A tryptophan side chain stands out among the largely nonpolar strand residues at this site on dTDP-4-dehydrorhamnose 3,5-epimerase from Hungatella. The binder is a nanobody, and residues are numbered sequentially along each chain, not by an antibody scheme. All structures, and all judgments of whether a swap strengthens, weakens or maintains binding, are computed rather than measured.

Target sequence: MGGFKFEQCGNIEGLYLVEPQVFSDERGYNLEAYHAGSFRDAGLDMVFVQDNLSMSAKGTLRGMHFQKNYQQGKLVCVVSGEVFDAVVDIRDGSRTYGQWFGTVLSAETKNMLYVPEGFAHGFLVLSDTAVFMVS

Starting nanobody: QVQLVESGGGLVQAGGSLRLSCAASGFTGRILSVHWYRQAPGKEREWVAAIISNNGNTHYADSVKGRFTISRDNAKNTVYLQMNSLKPEDTAVYYCNVDTLGGGFDFSYYWGQGTQVTVSA

Here is the predicted structure of the unmutated complex.
């Protein structure tokens, strides 16, 4: 395994917590946030065509933002700060239709969430500011 | 109507303990998570702790790890924040924040009015 750890979120098929391998020293850290071969070996065979990076401004209270995902899956990563990330399975015919999963994603833990298409997805910024990347 | 009522704040000496409560009522959807925030005078509101409703997992800001414990009583629909080893820096208004999922898979969040915690040196 190319250093990623994939854990299915409860019984919701296709939804994973993803832990990258982090290389650290006194200068900082380095990690692969995505590696196509490693994801394919874990059964996640996709092509990300766009990465979005956003920052919530310092000093503002940030609300939760939920959107339906009808496109290919998303990889969610927090580059700075902490967010509460929640998803709901709304795939037609899913055994887990209507079930949800939530967790705290943070820059400190570097954990990520892979969300398949057909989920509603939202997040709440917990820290004063957060930098949030969605692939 | 959705109501969040915080209680349990007060004046306590450094090193002491307080237990805050957040009683939730009037929700028509499912509660996803409950958070505690705090806001000291002249400071930005900061996140303190979270409890995730479906599995009970808890998360804490670094400044309170090991001293604060968030917990839940589902029968009473109440979330608690046990605050131990309190410091003057913990002085703030503490707010409960609840995230919900409605029947149409719409997400909402709600704030309480806050409860004052004052920690004297």

The first round applies N54F+F105W to the starting design. In CDR2, N54 lies against target W100 and hydrogen-bonds to its backbone, while F105 in CDR3 rests on target V88, I90 and G98. Predicted binding is far weaker. No reliable pose emerges, but phenylalanine cannot form asparagine's side-chain hydrogen bond, and tryptophan may be too bulky.

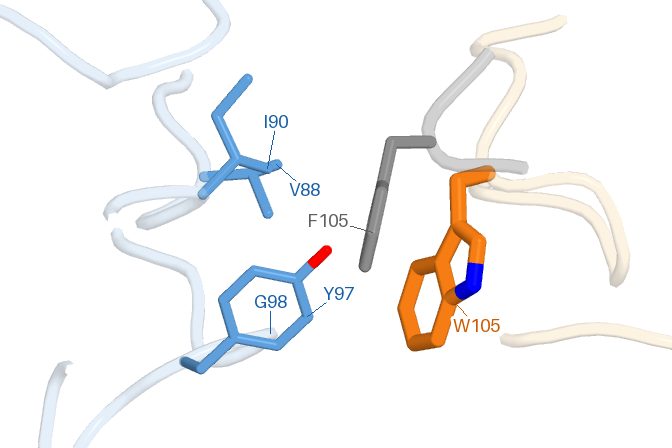
F105W laid onto the earlier pose near target V88, I90 and G98, with the old side chain gray, the new one orange and target residues blue. Only one of the repeated predictions is pictured each time, with dashes for its possible hydrogen bonds; the text follows the consensus of the predictions, so the two can differ.

Next comes L32N+D99L. L32 in CDR1 contacts target F84 and W100, whereas D99 in CDR3 only grazes target F84 and L124. The pair is computed to be unfavorable. The variant cannot be placed with confidence, and this round alone cannot separate the swaps.

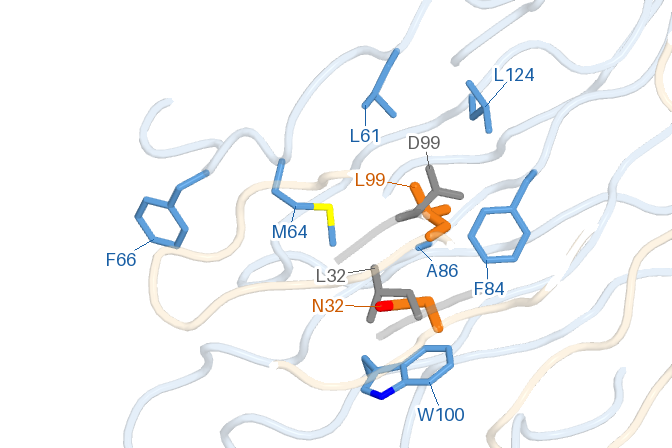
L32N+D99L near target L61, F84, W100 and L124.

F105Y adds a hydroxyl to the ring that meets target V88, I90 and G98. Predicted binding is essentially unchanged, and the starting design remains the running best. Tyrosine keeps V88 and I90 but not G98, suggesting that the patch accepts either ring.

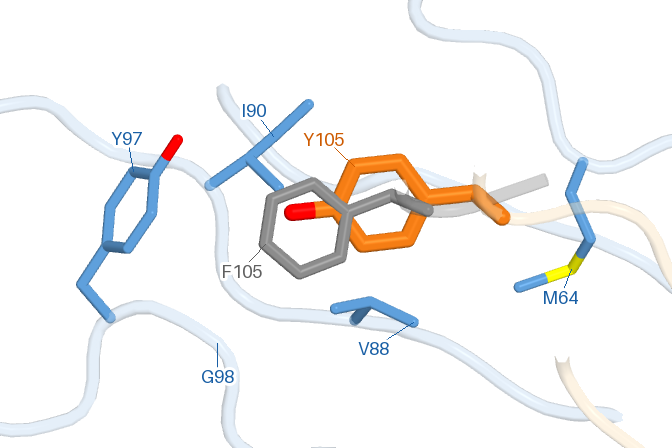
F105Y beside target M64, V88, I90 and G98.

N54M+F105V replaces the asparagine bonded to target W100 and the ring over target V88 and I90. The result is a large predicted loss. With no trustworthy pose, the missing amide and the reduced nonpolar surface at position 105 are both possible causes.

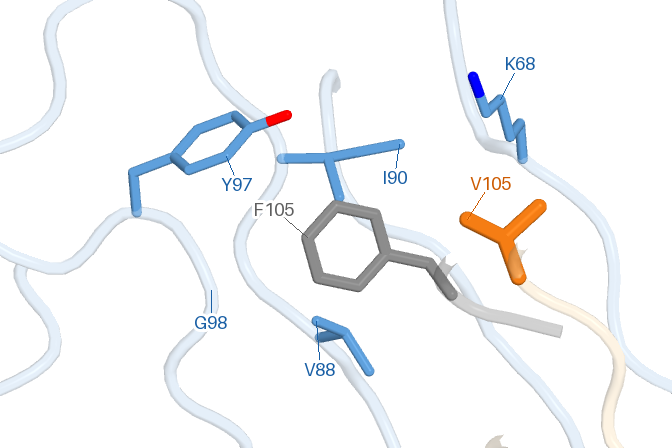
F105V laid onto the earlier pose near target V88, I90 and G98.

N54S+F107A shortens both the partner of target W100 and a CDR3 residue touching target M64. This variant is predicted to bind far worse. Its placement is uncertain, though serine may not reach the target backbone and alanine offers M64 little surface.

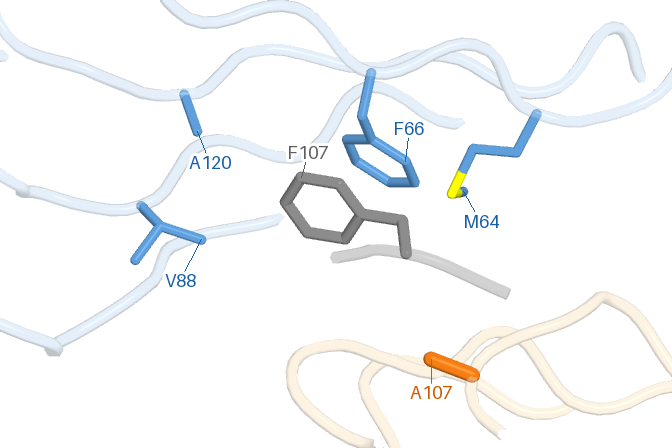
F107A laid onto the earlier pose near target M64, F66 and V88.

D99L is then tried alone, replacing the carboxylate at the fringe of target F84 and L124. It is a predicted gain and becomes the running best. Leucine settles against target L61, F84 and L124, plausibly because this nonpolar cluster suits a hydrocarbon better than a charge. Binder L101 shifts from target V88 to M64, which binder F105 also reaches. In hindsight, L32N is the likely liability in the second round.

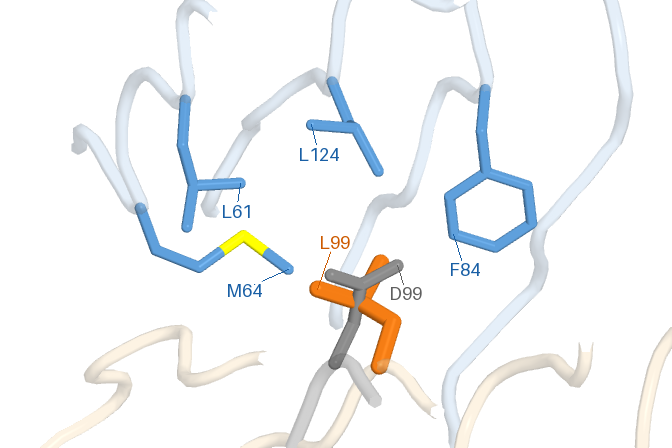
D99L among target L61, M64, F84 and L124.

On this background, I31Y+L101I alters a CDR1 residue that skims target W100 and a CDR3 residue resting on target M64. The variant is a poorer predicted binder. Both new side chains keep the old contacts, which leaves the loss unexplained.

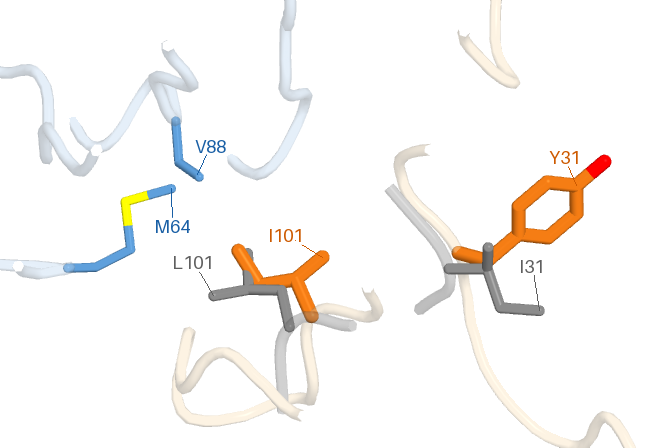
I31Y+L101I, with target M64 and V88 drawn.

L32P puts proline where leucine meets target F84 and W100. Predicted binding is weaker. Proline still touches both rings, but binder L101 moves from target M64 to W100, and binder F107 loses target R62. The constrained backbone may disturb how neighboring loops sit.

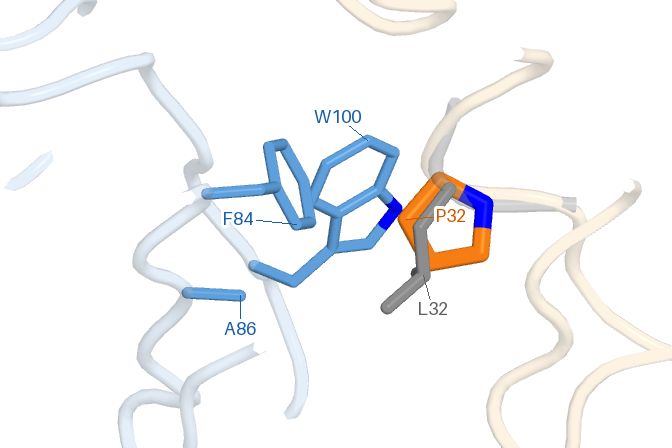
L32P beside target F84, A86 and W100.

In N55V+F107Y, the CDR2 asparagine only brushes target F101, while F107 by now lies among target L61, R62, G63, M64, G122 and F123. The combination is computed to be strongly unfavorable. V55 makes no lasting contact. Y107 hydrogen-bonds to the backbone of target A86 and G122, yet binder L101 and F105 both lose target M64. Accommodating the hydroxyl may cost more than its bonds repay, although N55V could also contribute.

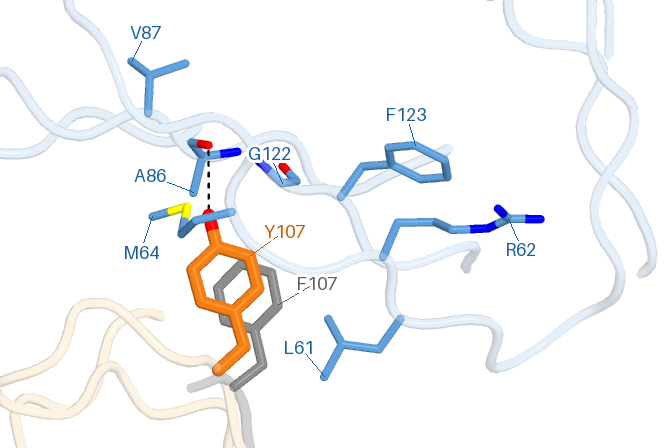
F107Y among target L61, M64, A86 and G122.

F105Y+F107L changes the ring on target M64, V88 and I90 together with the ring beside target L61, M64 and G122. The design is predicted to bind far better, and both swaps are carried forward. Y105 retains its packing and gains a main-chain hydrogen bond with the backbone of target M64, while L107 fits against target L61, G63, M64 and G122. Since that bond does not use the hydroxyl, the smaller leucine may be letting the loop seat more closely. F105Y was neutral alone, but that was before D99L, so the credit stays with the pair.

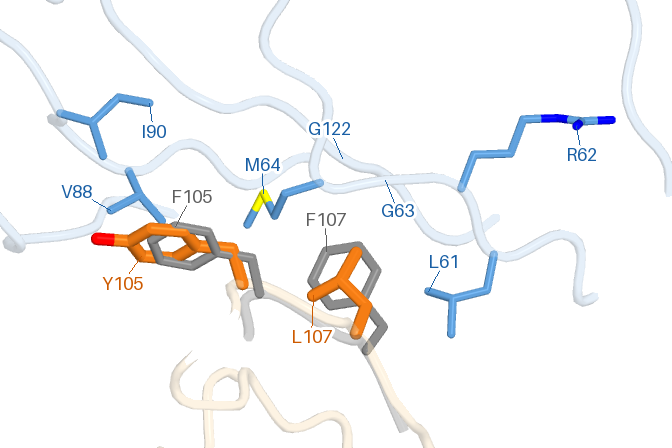
F105Y+F107L among target L61, M64, V88, I90 and G122.

I52T+Y109N replaces a CDR2 isoleucine on target F84 and W100, and a CDR3 tyrosine that covers target L61 and L124 and hydrogen-bonds to the backbone of target G59. Predicted binding holds about level, and the swaps are not kept. T52 retains only F84, and N109 scarcely reaches the leucines. New contacts from binder H35 to target L124 and binder S53 to target W100 may compensate.

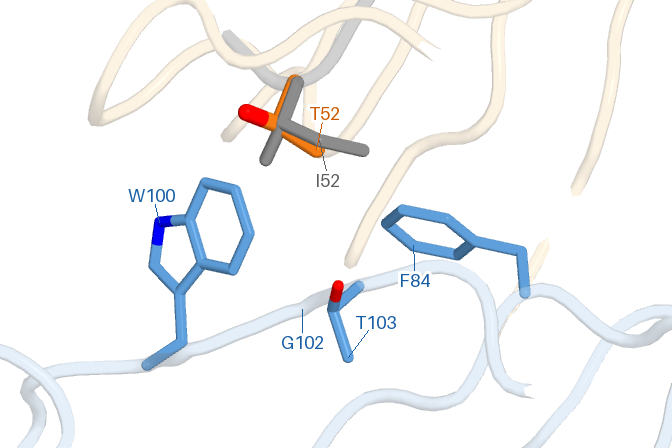
I52T near target F84, W100 and G102.

G102S gives a side chain to a CDR3 glycine that has no consistent contact with the target. The swap is computed to be neutral, leaving the running best in place. Serine likewise finds no partner, which probably explains the indifference.

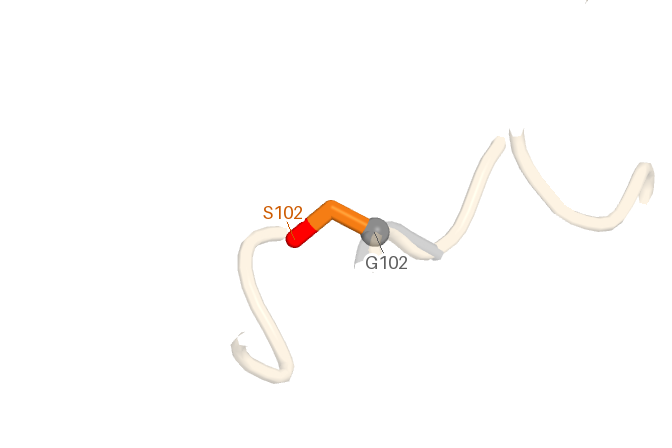
Binder swap G102S, with no target residue near enough to draw.

N54L+H59V replaces the asparagine bonded to target W100 and a CDR2 histidine lying on target V104. A large predicted loss follows. Both new residues still touch those partners, but the hydrogen bond to W100 disappears, and binder Y105 loses its bond and packing with target M64. Every variant lacking N54 fares far worse, which points to its amide, although none changes it alone.

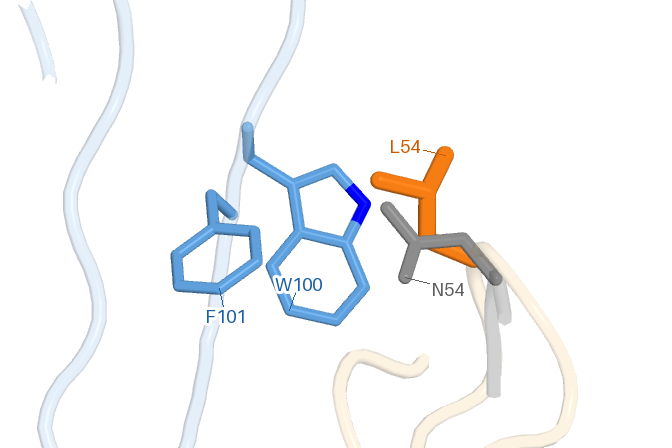
N54L beside target W100 and F101.

Y105L+L107I revisits the tyrosine on target M64, V88 and I90 and the leucine on target L61, G63, M64 and G122. The variant is predicted to bind worse. The main-chain bond to M64 survives, but L105 no longer reaches I90 and I107 loses G122, suggesting that side-chain length and shape matter beyond being nonpolar.

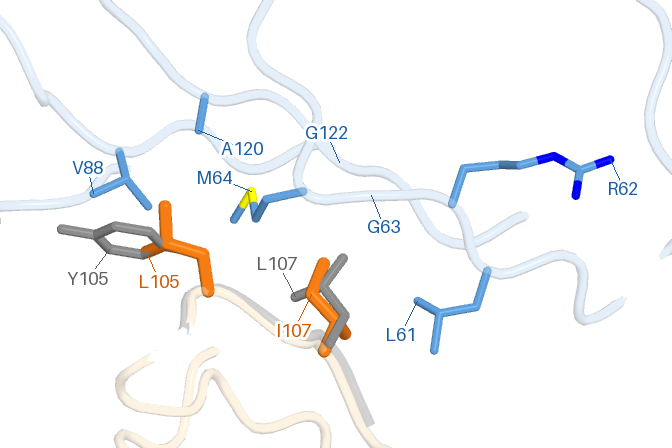
Y105L+L107I among target L61, M64, V88 and G122.

S33A removes the hydroxyl from a CDR1 serine that sits against target F84. It is computed to be unfavorable. Alanine still touches F84, so the contacts do not reveal why.

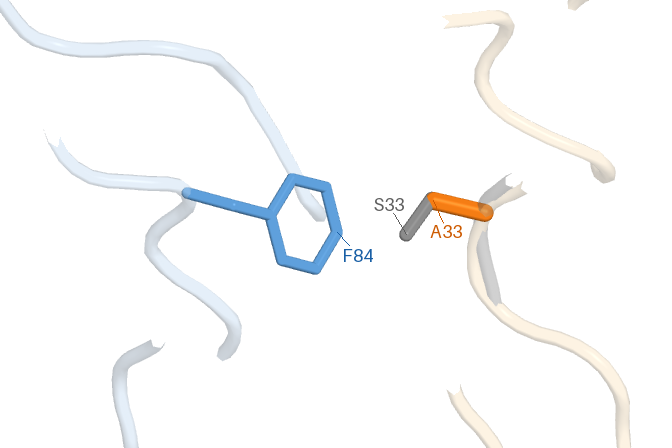
S33A beside target F84.

I52V+Y109Q trims the isoleucine on target F84 and W100 and replaces the tyrosine on target G59, L61 and L124. Predicted binding is stronger, making this the running best. V52 keeps both aromatic partners and Q109 keeps both leucines, although the G59 hydrogen bond goes and binder L32 leaves target F84. This pair preserves packing that threonine and asparagine gave up, which may explain its edge over them, but the contacts do not account for the gain over isoleucine and tyrosine.

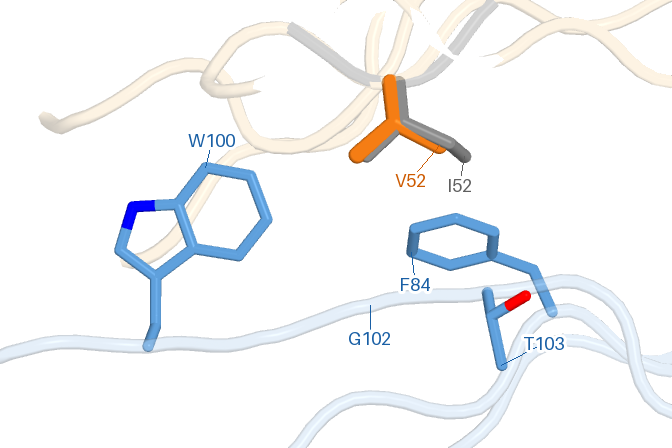
I52V near target F84, W100 and G102.

The best design overall carries I52V+D99L+F105Y+F107L+Y109Q. It is predicted to bind far better than the start, with a confidently modelled interface.

Final nanobody: QVQLVESGGGLVQAGGSLRLSCAASGFTGRILSVHWYRQAPGKEREWVAAIVSNNGNTHYADSVKGRFTISRDNAKNTVYLQMNSLKPEDTAVYYCNVLTLGGGYDLSQYWGQGTQVTVSA

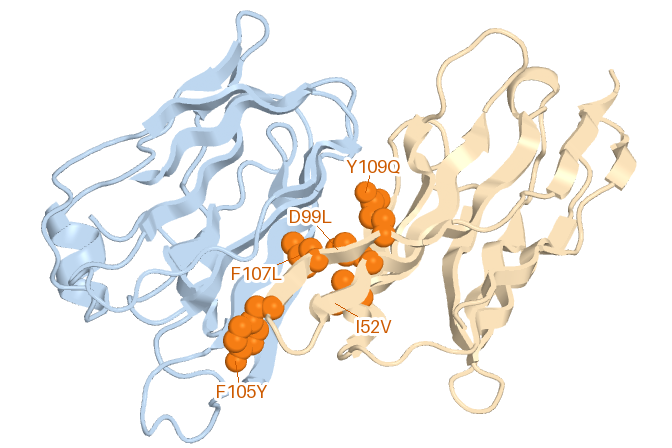
The whole final complex, with the target pale blue, the binder pale orange and side chains that differ from the start as orange spheres.

The predictions favor a binder that covers this nonpolar face with closely fitting side chains and hydrogen-bonds to the target backbone. In CDR3, that means leucine rather than aspartate at 99 against target L61 and F84, an aromatic ring at 105 spanning target M64, V88 and I90, and leucine at 107 beside target G63 and G122, with the loop's main chain bonded to M64. Around target F84 and W100, they favor keeping binder L32, S33 and especially N54, whose amide can engage the backbone of W100. Valine at 52 and glutamine at 109 do well together, preserving packing with less bulk.

The predictions disfavor proline at binder position 32 and alanine at 33. With less certainty, because these swaps come in pairs, they also argue against replacing N54, placing asparagine at 32, using tryptophan or an aliphatic residue at 105, and putting alanine, isoleucine or tyrosine at 107. An added hydrogen bond does not guarantee a predicted gain, particularly when packing around target M64 is lost with it.